Student: The target is a bacterial SCP orthologue domain-containing protein from Actinomycetes: MSDLRADLLAVAEWLRDEATPAPDRKVLAAAVRTSARALAKDAPGKSVEVRVPPFVAVQCISGPRHTRGTPPNVVETDARTWLLLATGLLTFEKAVEETRVMASGSRASEVAQWLPLLPL

The starting design is a 92-residue minibinder: MTKEELIQEAFSVGNKAAAYYLKFVLKGYYDRFTEEQKSIFDSFFKLLRWMYHNEDEEELMKLSKEELRDLIETLKRYLKAFKEINEYVEAQ

Folding the sequences together gives this model.
Amino acid sequence: MSDLRADLLAVAEWLRDEATPAPDRKVLAAAVRTSARALAKDAPGKSVEVRVPPFVAVQCISGPRHTRGTPPNVVETDARTWLLLATGLLTFEKAVEETRVMASGSRASEVAQWLPLLPL
Amino acid sequence: MTKEELIQEAFSVGNKAAAYYLKFVLKGYYDRFTEEQKSIFDSFFKLLRWMYHNEDEEELMKLSKEELRDLIETLKRYLKAFKEINEYVEAQ
């Protein structure tokens, strides 16, 4: 059973202190996948793609699908940065400013309206 | 090697290639790639999506040992290509 709270709490110590040993791969993957899928559930649609390689990519946010010949709306980041966003320990604006998130396309920043998913 | 060991090797190599992939994304290198390099980059994303589409290695467990060895070799080719792309872009 996927449980957003349980999965995020399992990585919370590491998110608050990077010196904490990183969670094992299965714990990390669960947290990333469950939280990304929660975003897609909260903001259903196919206008923006959120990528957290190598673990997951989801589509979210209502509106027209990306059409060929225009830049796609993409948010792409690493697992730790994604989880910091999902828990509110890092804001989307700060993450983009610090080049920890790539946000491309005119609608990619709309993801910020749906964060955090579960504040720590 | 057991199937489980081959799967772990595939993720080991894949994670190294994915680290280059993410570096290229975050540093904005894509616009500096040749057309061939863009094709390699784009095809790798599709492979990553397939490998991580389902939870917990389910798709990889369906492969034979021979298919897993082929996957590992493919991932090693991407890793080598990404190291070369990285050198090319950073030399400019």

What does the site look like?

Tutor: The target offers R25 and R33 on helices; E49, R51, F55, V56, A57, E76 and M102 on strands; and P53, P54, T77, D78, T99, R100 and V101 in loops. All structures and binding effects here are inferred by computation, not observed. Each variant is compared with the template, the best design so far.

Student: What is the verdict on L26F?

Tutor: Detrimental, by prediction. The mutation puts an aromatic ring on binder helix 1. Neither the starting design nor this variant has a reliable placement on the target, so contacts cannot explain the loss.

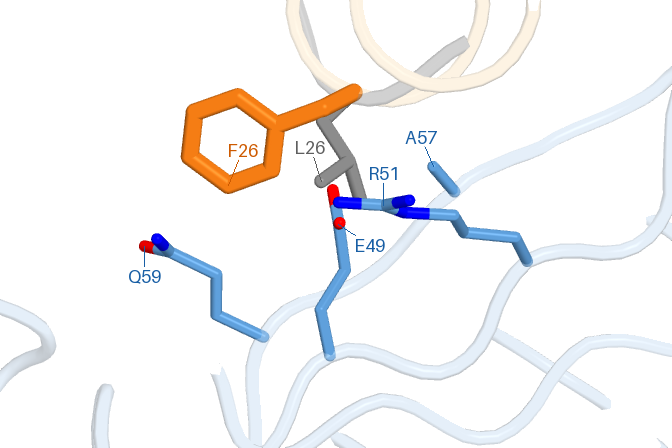
L26F near target E49, R51, A57 and Q59, with the old binder laid onto the new pose, the old side chain gray, the new orange and target residues blue. Dashes in these pictures mark polar contacts in a single prediction; only those that persist from model to model count as bonds in the text.

Student: Give me a call on A18L/F45D: keep, cut, or indifferent?

Tutor: Cut; predicted binding worsens. Helix 1 gains bulk while helix 2 trades a ring for a negative charge. The pose stays uncertain, and neither mutation can be blamed alone.

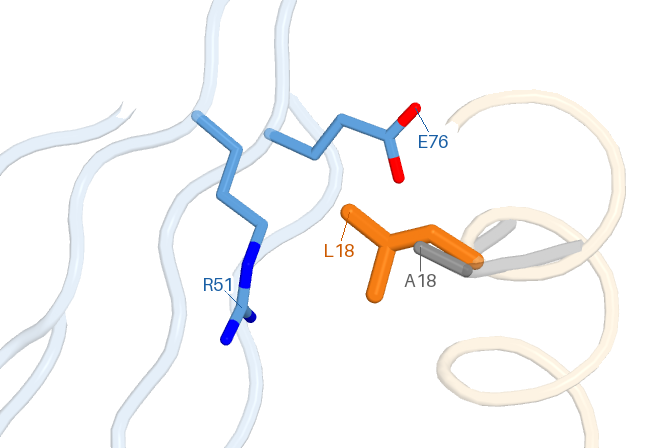
A18L near target R51 and E76, with the old binder laid onto the new pose.

Student: Is L22Y/L26Y worse at binding than the template?

Tutor: Yes, it is predicted to be worse. Two helix 1 leucines become larger, more polar tyrosines, but there is no trustworthy pose to interpret.

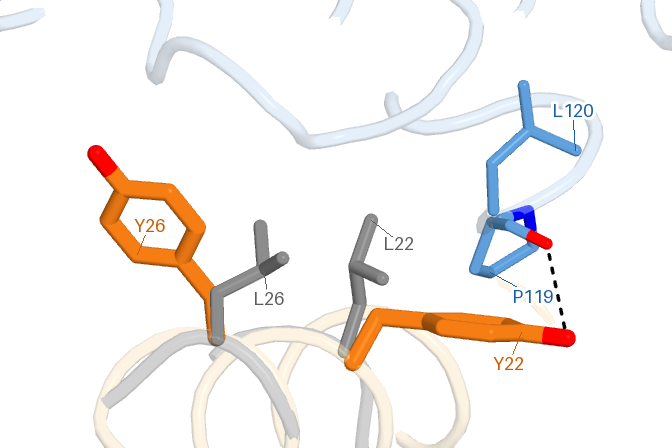
L22Y/L26Y near target P119 and L120, with the old binder laid onto the new pose.

Student: Verdict on F45N?

Tutor: Detrimental in the model. A small polar amide replaces the helix 2 ring, and the binder's placement remains unresolved.

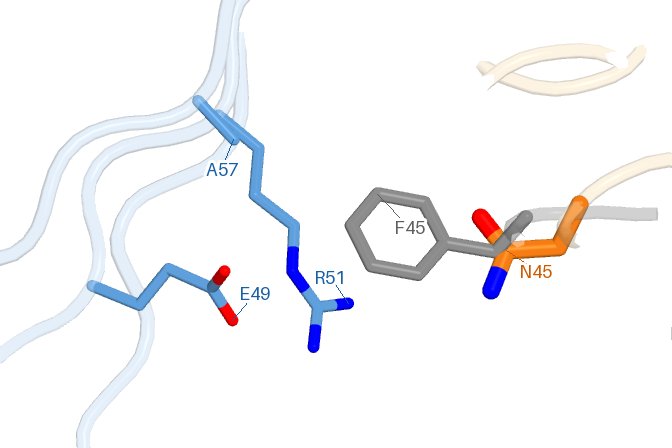
F45N with target E49, R51 and A57.

Student: Keep, cut, or indifferent on F45K?

Tutor: Cut; computed binding weakens, again without a dependable pose. Acidic, neutral polar and basic replacements have all appeared in losing variants, which suggests that binder position 45 prefers a hydrophobic side chain.

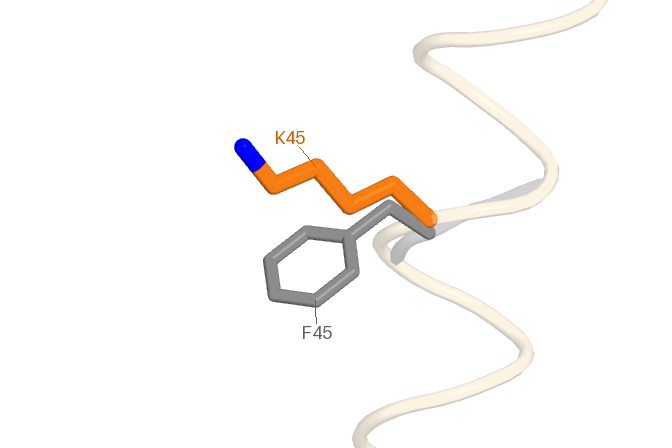
F45K, with the old binder laid onto the new pose and no target residue close enough to draw.

Student: Does F11Y/Y52M bind worse than the template?

Tutor: No, it is predicted to be far better, and it becomes the template. A well-defined pose appears. On helix 1, binder Y11 rests against target R25. On helix 2, binder M52 lies along target P53, P54, F55, V56 and A57, with a hydrogen bond between its backbone and that of P54. Flexible methionine plausibly suits this nonpolar stretch, though this variant alone cannot divide the credit.

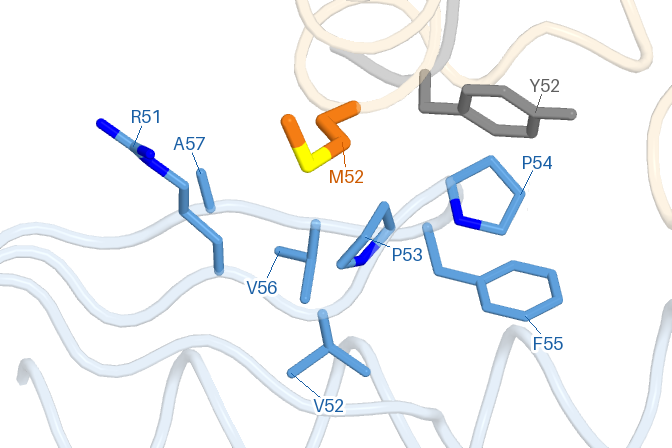
Y52M with target R51 through A57.

Student: Your verdict on E55F?

Tutor: Beneficial, the prediction says, so it joins the template. In a binder loop, E55 lies against target R33 and forms a salt bridge with target R37. Binder F55 instead meets target P54 and hydrogen-bonds through its backbone to target R25 and R33. Binder A18 also reaches P54, while binder D56 loses its salt bridges to R25 and R33, and binder M52 leaves target F55. Covering the proline may outweigh the lost charge pairs.

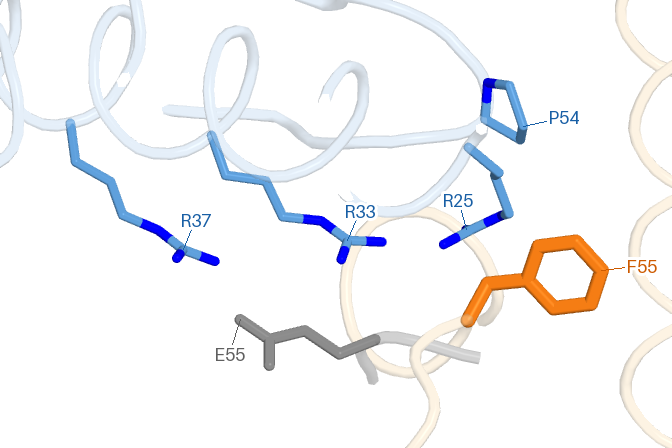
E55F with target R25, R33, R37 and P54.

Student: Give me a call on M52R.

Tutor: Cut; expected binding is far worse. Binder M52 nestles among target R51, P53, P54, V56 and A57, whereas arginine leaves no reliable pose. A positive charge probably fits poorly on a nonpolar patch beside another arginine.

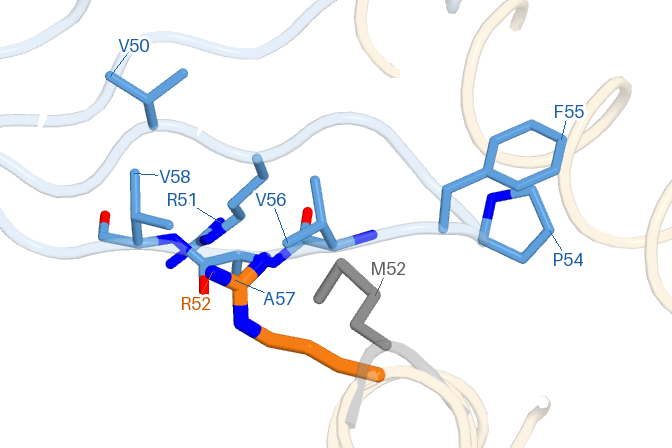
M52R laid onto the earlier pose, with target V50, R51 and P54 through V58.

Student: Is Y11F worse than the template?

Tutor: No, it is computed to be about equivalent, and Y11 stays. Either ring leans on target R25, so the hydroxyl looks dispensable. This reversal also points to Y52M as the main source of the earlier paired gain.

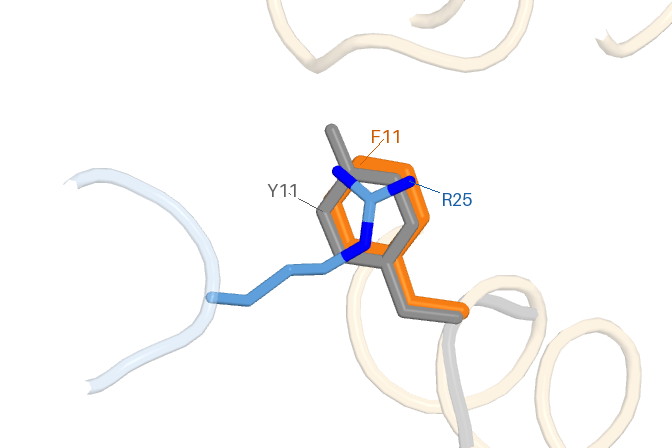
Y11F with target R25.

Student: Verdict on Y21N?

Tutor: Strongly detrimental, by prediction. On helix 1, binder Y21 presses against target P53 and E76 and hydrogen-bonds to E76. Asparagine only grazes E76, apparently too short to do either job. A new salt bridge between binder E57 and target K26 does not make up the loss.

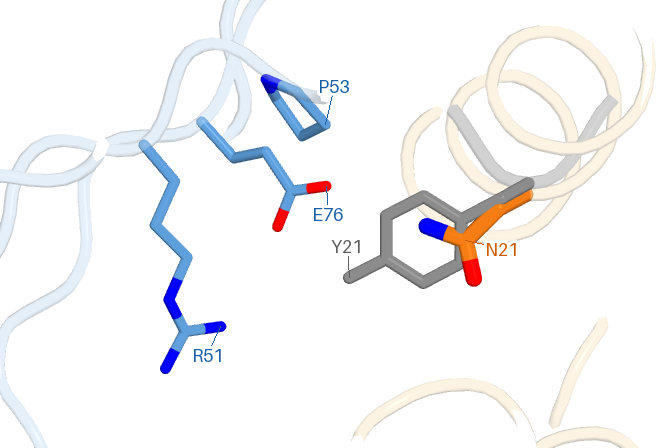
Y21N with target R51, P53 and E76.

Student: L26F/F55L: keep, cut, or indifferent?

Tutor: Cut; modelled binding falls sharply. Binder F26 keeps leucine's contacts with target R100, V101 and M102 and adds T99. Binder L55 retains the backbone bond to target R33 but loses target R25 and P54. Elsewhere, binder Y11 gains a hydrogen bond to R33, binder A18 and L22 reach target P53, and L22 leaves target T77. The loop's losses may be responsible, but the mutations are not separated here.

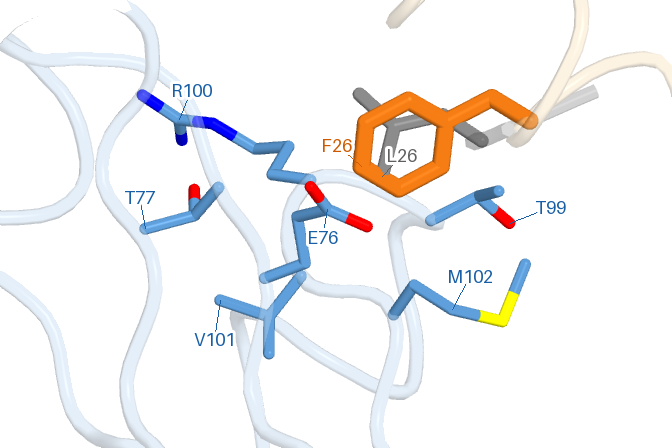
L26F with target E76, T77 and T99 through M102.

Student: Is F55I worse at binding than the template?

Tutor: Yes, far worse in the prediction. Like leucine, isoleucine keeps the backbone bond to target R33 while losing the bond to target R25 and the contact with target P54. Hydrophobicity alone seems insufficient; the ring's reach and flat shape probably matter.

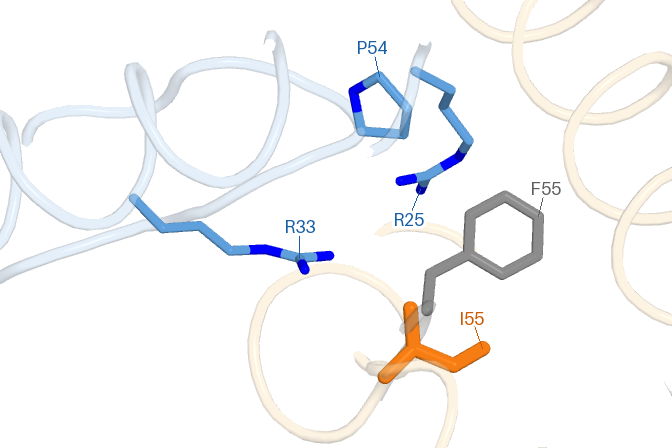
F55I with target R25, R33 and P54.

Student: What is the verdict on Y11R?

Tutor: Predicted to be highly detrimental. The ring against target R25 is gone, and the pose becomes uncertain. Since tyrosine and phenylalanine both serve, the likely causes are lost aromatic packing and repulsion between arginines.

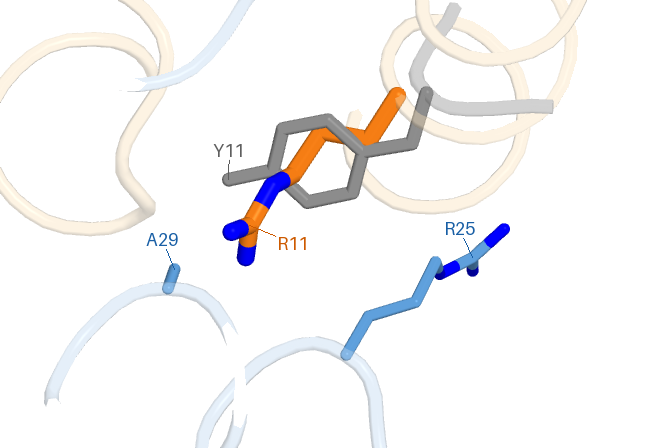
Y11R with target R25 and A29.

Student: Your call on M52G?

Tutor: Cut; computed binding is much weaker. Glycine has no side chain to fill methionine's patch and makes only a backbone hydrogen bond to target R37. Binder F55 also slips off target P54. Binder A18 gains target P53 and binder D56 pairs with target R33, but these seem poor substitutes for the lost nonpolar contact.

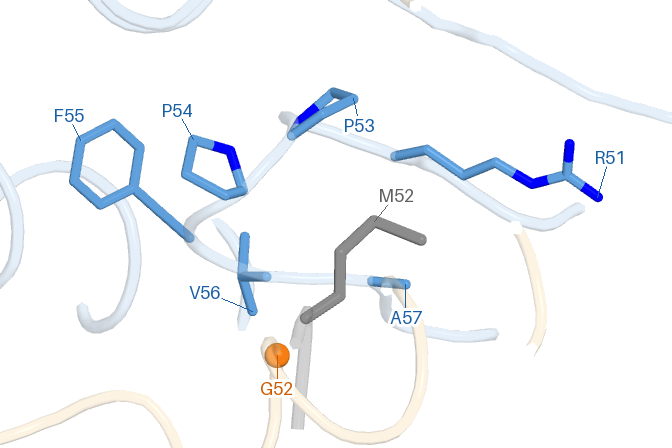
M52G with target R51 and P53 through A57.

Student: Does N15D bind worse than the template?

Tutor: No, it is expected to bind better, and it is carried forward. On helix 1, binder N15 only brushes target R25 and P54, whereas D15 forms a salt bridge with R25. Binder F55 loses its backbone bond to that arginine. The charge pair, gained with almost no change in size, is probably worth more.

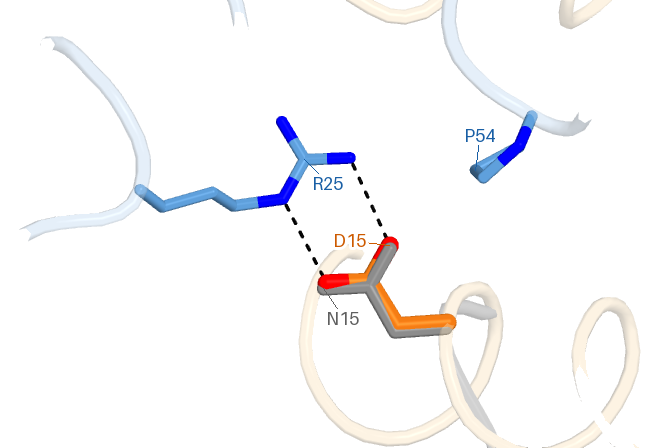
N15D with target R25 and P54.

Student: Verdict on F45L/L48M?

Tutor: Roughly neutral by prediction, so the template stands. On helix 2, binder L45 keeps little of phenylalanine's contact with target R51, while binder M48 covers target P53 and P54 as leucine does. Binder L22 loses target E76. These conservative hydrophobic swaps appear tolerated, at least together.

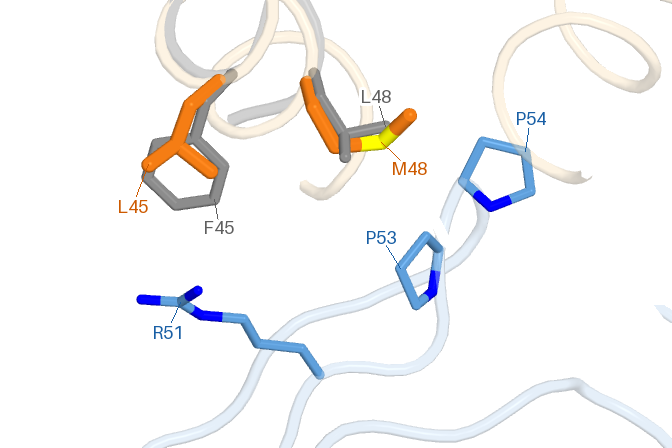
F45L/L48M with target R51, P53 and P54.

Student: Which design is best overall?

Tutor: The one carrying F11Y/N15D/Y52M/E55F, with a confidently modelled interface and far better predicted binding than the start: MTKEELIQEAYSVGDKAAAYYLKFVLKGYYDRFTEEQKSIFDSFFKLLRWMMHNFDEEELMKLSKEELRDLIETLKRYLKAFKEINEYVEAQ

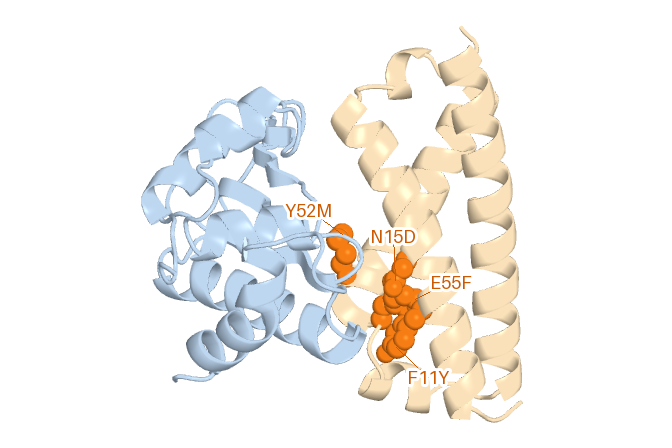
The whole final complex, with the target pale blue, the binder pale orange and side chains that differ from the start as orange spheres.

Student: So what does this target want from a binder?

Tutor: The predictions favor nonpolar cover over target P53 and P54. That means flexible methionine at binder position 52 and phenylalanine at 55, supported by binder A18 and L48, with binder Y21 spanning target P53 and E76. Beside target R25, they favor an aromatic ring at binder position 11 and an acid at 15. Binder L22, V25 and L26 extend the interface toward target E76 to D78 and R100 to M102, though their individual worth is less clear.

They disfavor arginine at binder positions 11 or 52, glycine at 52, a short polar side chain at 21, branched aliphatic residues at 55 and, on less certain structural evidence, polar residues at 45 or aromatic ones at 26.